Researcher: The target is a YfiR family protein from Sphingomonas, possibly just one domain of it, and the binder is a nanobody.

Target sequence: MDALKCGLGLISALALCWAPAAGADTGVATAVKATYLVKFAQYVAWPPSTFANPSAPINLCIVGRDPFGSGIDQAAKGERVDRHPIVVRRMASIDRNSPCHIAFVAGAVAAKALPAVEGAPILTVTDLSETRLHGLMQFDLRGGHIGFQIDDVAARRAGLDISSRLLAIAFSLTSRPAQ

Starting nanobody: QVQLQESGGGLVQAGGSLRLSCAASGNIDDATYMGWYRQAPGKERELVASIDFFGIKKYADSVKGRFTISRDNAKNTVYLQMNSLKPEDTAVYYCAARDGPWFRIGGPYDEDFKYWGQGTQVTVSS

Folding the sequences together gives this model.
Amino acid sequence: MDALKCGLGLISALALCWAPAAGADTGVATAVKATYLVKFAQYVAWPPSTFANPSAPINLCIVGRDPFGSGIDQAAKGERVDRHPIVVRRMASIDRNSPCHIAFVAGAVAAKALPAVEGAPILTVTDLSETRLHGLMQFDLRGGHIGFQIDDVAARRAGLDISSRLLAIAFSLTSRPAQ
Amino acid sequence: QVQLQESGGGLVQAGGSLRLSCAASGNIDDATYMGWYRQAPGKERELVASIDFFGIKKYADSVKGRFTISRDNAKNTVYLQMNSLKPEDTAVYYCAARDGPWFRIGGPYDEDFKYWGQGTQVTVSS
Repeated sequence: MDALKCGLGLISALALCWAPAAGADTGVATAVKATYLVKFAQYVAWPPSTFANPSAPINLCIVGRDPFGSGIDQAAKGERVDRHPIVVRRMASIDRNSPCHIAFVAGAVAAKALPAVEGAPILTVTDLSETRLHGLMQFDLRGGHIGFQIDDVAARRAGLDISSRLLAIAFSLTSRPAQ
Repeated sequence: QVQLQESGGGLVQAGGSLRLSCAASGNIDDATYMGWYRQAPGKERELVASIDFFGIKKYADSVKGRFTISRDNAKNTVYLQMNSLKPEDTAVYYCAARDGPWFRIGGPYDEDFKYWGQGTQVTVSS
């Protein structure tokens, strides 16, 4: 059986035509978004009142459809901001009293979920590849690049402080007019 | 304008290790995606490894398992830890950076990088 040698040479060529086009690009994009969601926590400050104590978790809530599966749990493992561990939670719906700091909202629930938490100190994130609905942030794909849009005005109204480092790398930014 | 300064190159015996550093200065928000390229005598320049702002990494097949790219955003510095060095790794190593985003599906490609360092020589003797 030369499948192993064909796998190194031929499978690399055939797999590039087959796996990267069908599965690897989709899986790569999803894995990148999962990593970005976890890393956003390092660039957002929440009101102290959203934490019961200095070691309380930053809750990354996946609301409705979960495209990430275990990949986001692996991305979050061992991650923390100061003394706050990042914890992934899954839920069918969300409201202003949900213990969420970041909420990725997908599927049919998004139209109801986003208004339900408007103005709450929850960083809402959607994905423009799957919905036209906007959170405070949304993933956006431009020319093969995975990035995101940020509404900093709405984020500040919700009591969130997004780092200038994160704002500087957004594909598009809604911000206060310069003084 | 981003300026890139490489360091850490040198002469090492096969099987040895080196750590390259690349410090970015200037408009560092323009250096959110960084990488290491190498060019051996008589060969085309090739990607060795890349890392985005959030730490997502890619490696050339020839260096997987031996080389590790990392970054320290507080110091605006990217590192290439090179272990189990082979004579075939002998090359000038260039740090490169691009303005704008961010992870590129299928990439990065040479034309994506806008800023380049001067290069640092790595020589691996047998």

What is the site like?

Modeller: On the target, helices supply a largely hydrophobic surface that includes Tyr36, Phe40, Tyr43 and Ile169, next to strands and a loop running from Asp140 to Phe148. The nanobody meets it with all three CDR loops. Numbering is sequential along each chain, not by an antibody scheme. Every structure and binding effect here is a computed prediction, not a measurement.

Researcher: With the starting design as the running best, what does Phe103 to Tyr do in CDR3?

Modeller: It performs about the same in silico, so Phe stays. Either ring rests on the target's Val28 and Val32, and the backbone hydrogen bond with Ile146 survives, although one to Tyr36 goes. The added hydroxyl finds no partner.

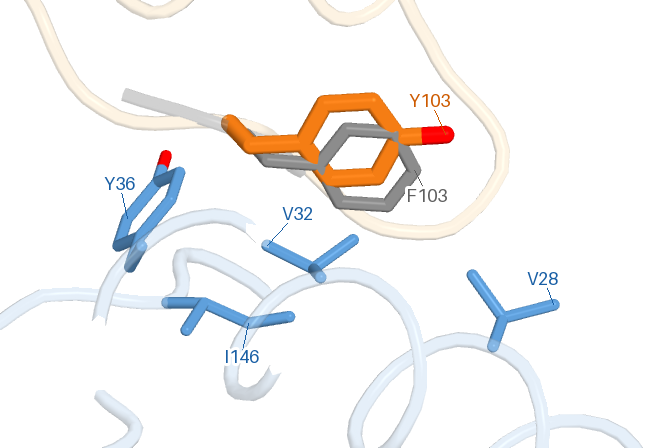
Phe103 to Tyr, with the old side chain gray, the new one orange, and the target's Val28, Val32, Tyr36 and Ile146 blue. The close-ups each come from a single predicted structure, whose polar contacts are dashed; some don't hold up in repeat predictions, and the text doesn't count them.

Researcher: And Asp52 to Leu, in CDR2?

Modeller: That design underperforms badly in silico. Asp52 hydrogen-bonds to the target's Tyr36, which a leucine side chain cannot do. The lost bond is a plausible cause, but the mutant has no reliable pose to inspect.

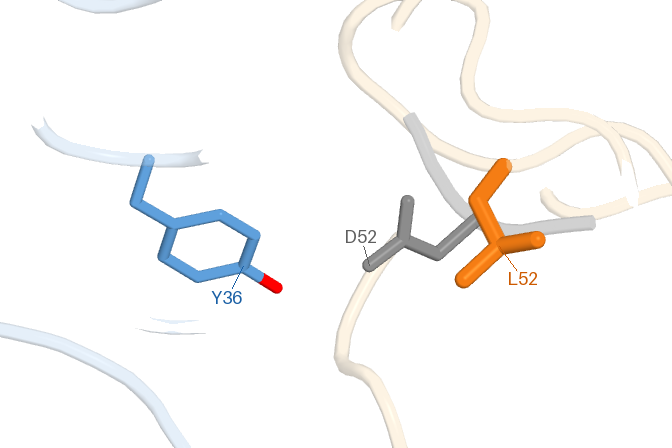
Asp52 to Leu, beside the target's Tyr36.

Researcher: What about its neighbour, Phe53 to Trp?

Modeller: It underperforms in silico by a wide margin. Phe53 lies against the target's Tyr43, Arg165 and Ile169. The larger indole may not fit there, though that is a guess, since the complex cannot be placed with confidence.

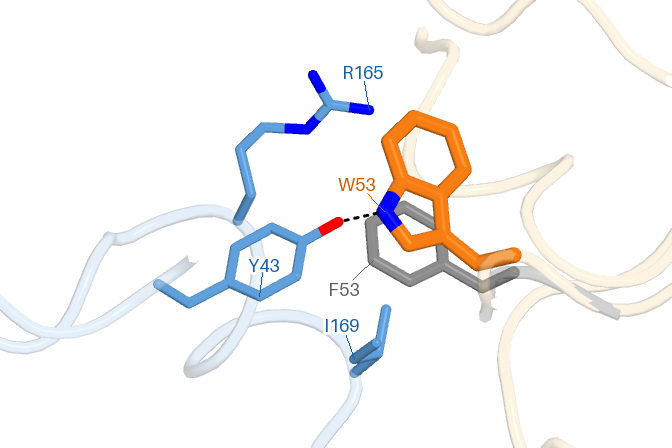
Phe53 to Trp, with the target's Tyr43, Arg165 and Ile169.

Researcher: How does Pro101 to Gly fare, in CDR3?

Modeller: It outperforms the starting design in silico and becomes the running best. Proline sits against the target's His145 and Phe171, whereas glycine only grazes Tyr36 and Ile169, so these contacts don't explain the gain. Proline restricts the backbone and glycine frees it, which may let the neighbouring residues settle better.

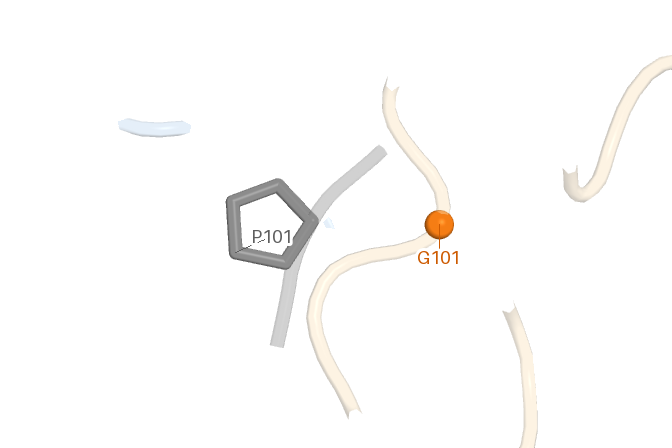
Pro101 to Gly, with the old binder laid onto the new pose and no target residue near enough to draw.

Researcher: What happens with Asp30 to Arg, in CDR1?

Modeller: In silico it outperforms the running best, so Arg30 is carried forward with Gly101. Asp30 has no lasting contact with the target. Arginine hydrogen-bonds to the backbone of the target's Ala168 and leans on Ala168 and Ile169, so its reach and its hydrogen-bond donors probably help. The binder's Trp102 also trades the target's Ile169 for Asp140 and Arg142, while Phe103 leaves Val28 and packs against Tyr36.

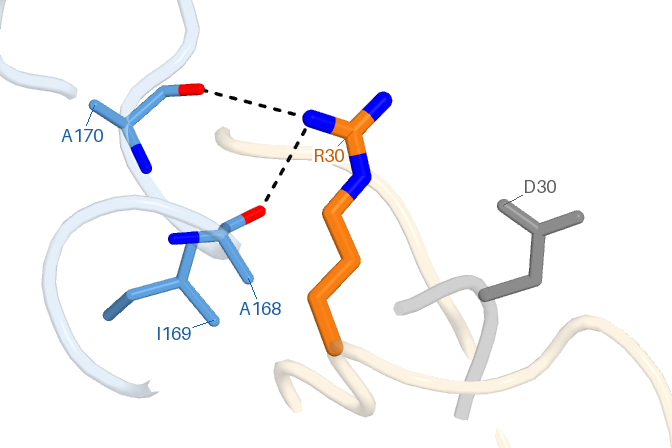
Asp30 to Arg, with the old binder laid onto the new pose, near the target's Ala168, Ile169 and Ala170.

Researcher: And Asp29 to Gln, next door?

Modeller: The design roughly ties in silico, and Asp29 stays. In the starting design it forms a salt bridge with the target's Arg165, but in the running best it has no consistent partner. Glutamine merely brushes Arg165, Ala168 and Ile169, so little seems to be at stake.

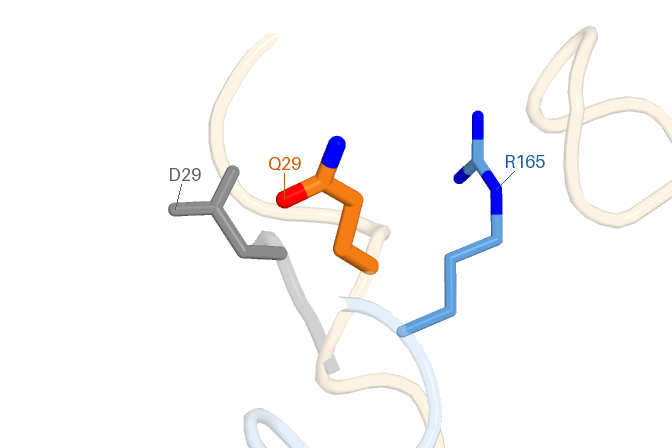
Asp29 to Gln, near the target's Arg165.

Researcher: What does Phe53 to Leu do?

Modeller: It heavily underperforms the running best in silico. Leucine still reaches the target's Arg165 and Ile169 but loses Tyr43 and Leu166. Taken with the tryptophan result, this suggests a spot suited to the size and flat shape of a phenyl ring.

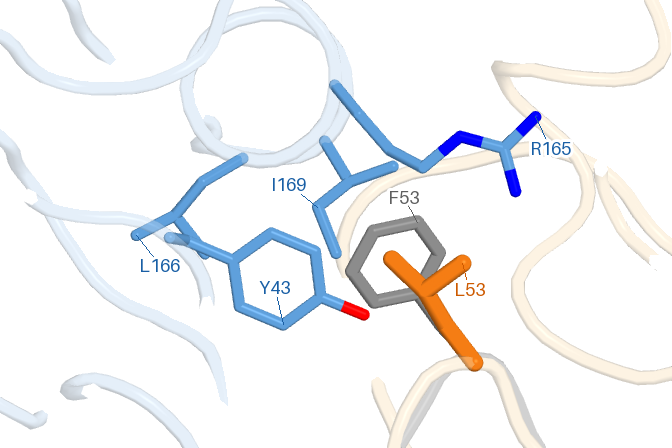
Phe53 to Leu, with the target's Tyr43, Arg165, Leu166 and Ile169.

Researcher: And the same mutation one place along, Phe54 to Leu?

Modeller: This design also underperforms sharply in silico. Phe54 nestles among the target's Tyr36, Lys39, Phe40, Tyr43, Phe148, Leu166 and Ile169. Leucine keeps all but Ile169, yet the pose moves and the binder's Arg30 loses its packing. A pocket this rich in aromatics is probably filled better by a ring than by a smaller, branched side chain.

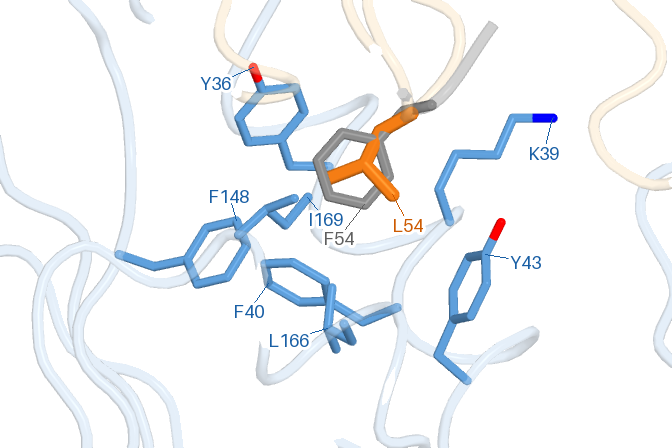
Phe54 to Leu, among the target's Tyr36, Lys39, Phe40, Tyr43, Phe148, Leu166 and Ile169.

Researcher: Back in CDR3, how about Trp102 to Tyr?

Modeller: Tyrosine underperforms tryptophan in silico. The indole spreads across the target's Asp140, Arg142, His145, Ile146, Gly147 and Phe171, while tyrosine holds only His145. The binder's Phe103 and Arg104 pick up contacts, but apparently not enough to replace that broad surface.

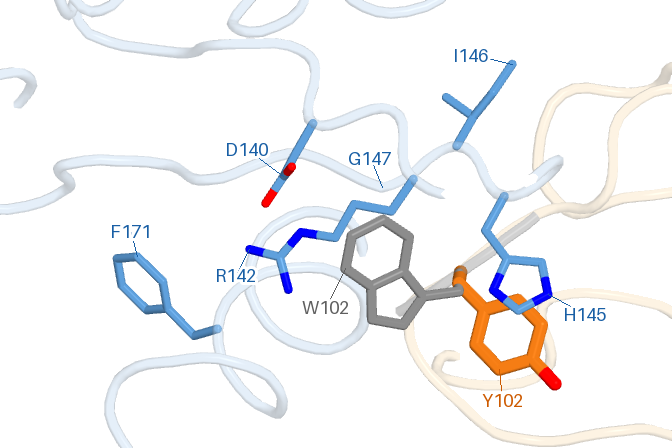
Trp102 to Tyr, with the target's Asp140, Arg142, His145, Ile146, Gly147 and Phe171.

Researcher: What comes of Asp52 to Phe?

Modeller: In silico, it underperforms severely. The ring packs against the target's Tyr36 in place of the hydrogen bond, the binder shifts, and its Ile56 loses touch with that tyrosine. Both hydrophobic replacements fare poorly, so the position seems to need a small polar partner for Tyr36.

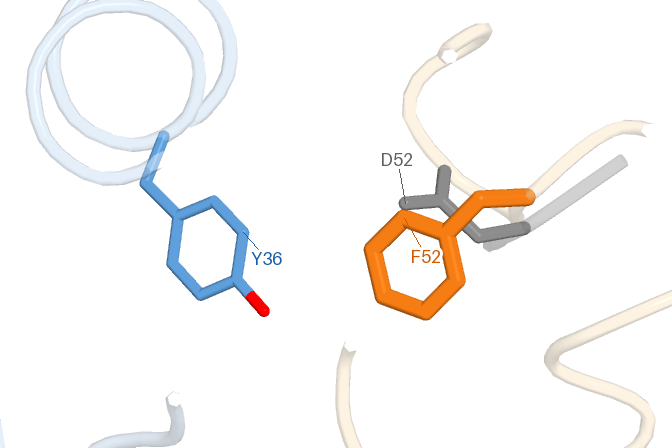
Asp52 to Phe, beside the target's Tyr36.

Researcher: And Ile105 to Tyr, in CDR3?

Modeller: The result is a design that greatly underperforms in silico. Ile105 tucks between the target's Val28, Ala29, Leu141, Gly144 and Ile146. Tyrosine preserves the backbone hydrogen bond with Gly144 but gives up Val28 and Leu141 for Ala24 and Asp25. It is probably too long for this greasy niche. The salt bridge from the binder's Asp29 to the target's Arg165 returns without rescuing the design.

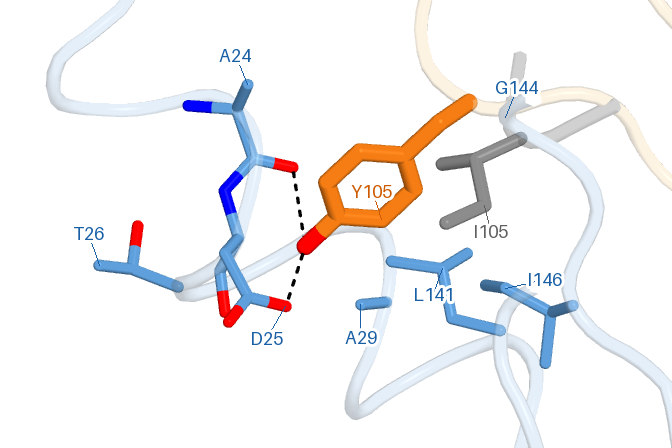
Ile105 to Tyr, with target residues including Ala24, Asp25, Ala29, Leu141, Gly144 and Ile146.

Researcher: How does Phe103 to Trp compare?

Modeller: It underperforms the running best in silico. The backbone bond with the target's Ile146 holds and one to Tyr36 appears, but the side chain swaps its packing on Tyr36 and Ile169 for Val32. The binder's Arg30 loses its packing too. Since tyrosine is tolerated in the starting design, the extra bulk of a double ring may be the trouble.

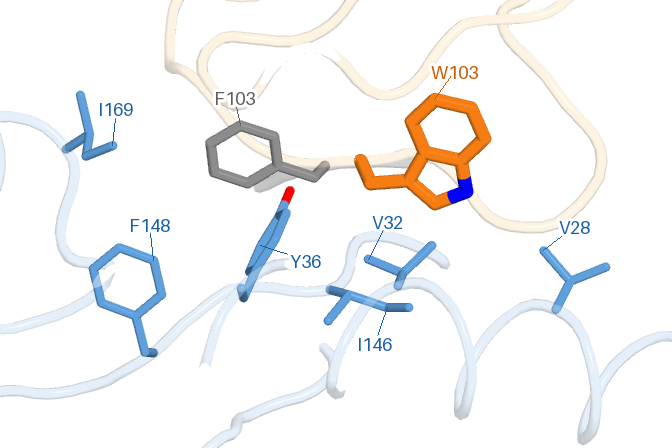
Phe103 to Trp, with the target's Val28, Val32, Tyr36, Ile146, Phe148 and Ile169.

Researcher: What about Gly100 to Leu, in the same loop?

Modeller: That mutation underperforms in silico. Glycine only skims the target's Ile169, and leucine finds no stable contact. The pose changes, with the binder's Arg30 and Trp102 both losing some packing. The loop may rely on a backbone shape that glycine adopts more easily.

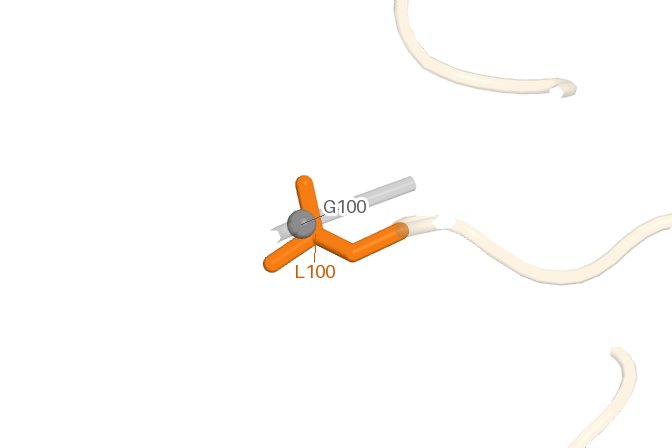
Gly100 to Leu, with no target residue near enough to draw.

Researcher: And Arg104 to Leu?

Modeller: Leucine underperforms arginine in silico. Both lie against the target's His145. The binder's Arg30 slips off Ile169, but that also happens with Gln29 at no evident cost, so the contacts leave this result unexplained.

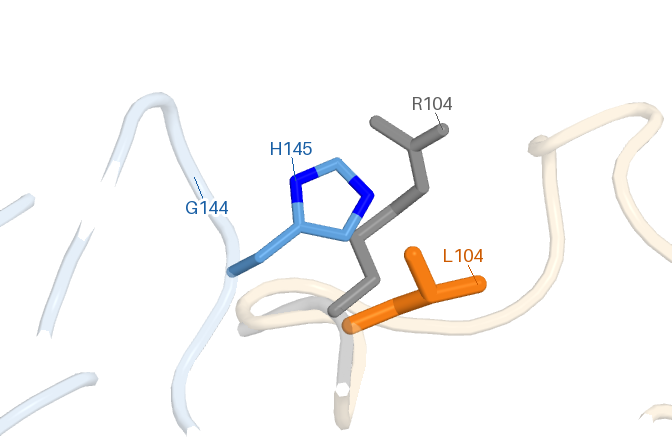
Arg104 to Leu, beside the target's Gly144 and His145.

Researcher: What does Phe103 to Pro do?

Modeller: It underperforms by a long way in silico. Packing on the target's Tyr36 and Ile169 disappears, as does the backbone hydrogen bond with Ile146, and proline hardly meets Gly144, His145 and Ile146. It has neither an aromatic ring nor a backbone NH, and either loss could matter. Tyrosine and tryptophan both keep that bond and suffer less, if at all.

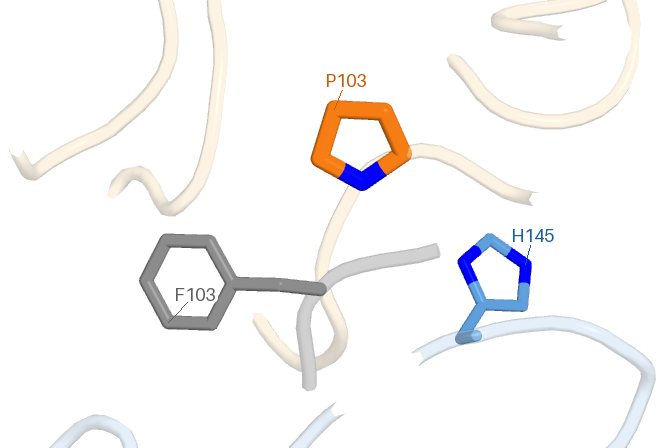
Phe103 to Pro, with the old binder laid onto the new pose, near the target's His145.

Researcher: Which design is best overall?

Modeller: The one carrying Pro101 to Gly and Asp30 to Arg. It far outperforms the starting design in silico, and its interface is predicted with confidence.

Final nanobody: QVQLQESGGGLVQAGGSLRLSCAASGNIDRATYMGWYRQAPGKERELVASIDFFGIKKYADSVKGRFTISRDNAKNTVYLQMNSLKPEDTAVYYCAARDGGWFRIGGPYDEDFKYWGQGTQVTVSS

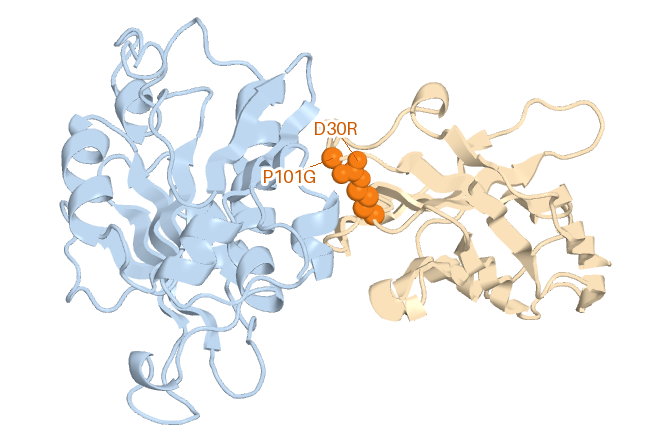
The whole final complex, with the target pale blue, the binder pale orange, and the changes at Arg30 and Gly101 as orange spheres.

Researcher: So what does this target want from a binder?

Modeller: In CDR2, the predictions favor phenyl rings at 53 and 54 against the target's helical, aromatic surface, with Asp52 hydrogen-bonding to the target's Tyr36. In CDR3, they favor a broad tryptophan at 102 over the strands, a single aromatic ring at 103 and a compact hydrophobe such as isoleucine at 105, with the backbones of 103 and 105 bonded to the target's Ile146 and Gly144. They also prefer glycines at 100 and 101, arginine at 104 and, in CDR1, an arginine at 30 that reaches the backbone of the target's Ala168.

They disfavor hydrophobes at 52, a larger or smaller side chain at 53, leucine at 54, 100 or 104, tyrosine at 102 or 105, and tryptophan or especially proline at 103.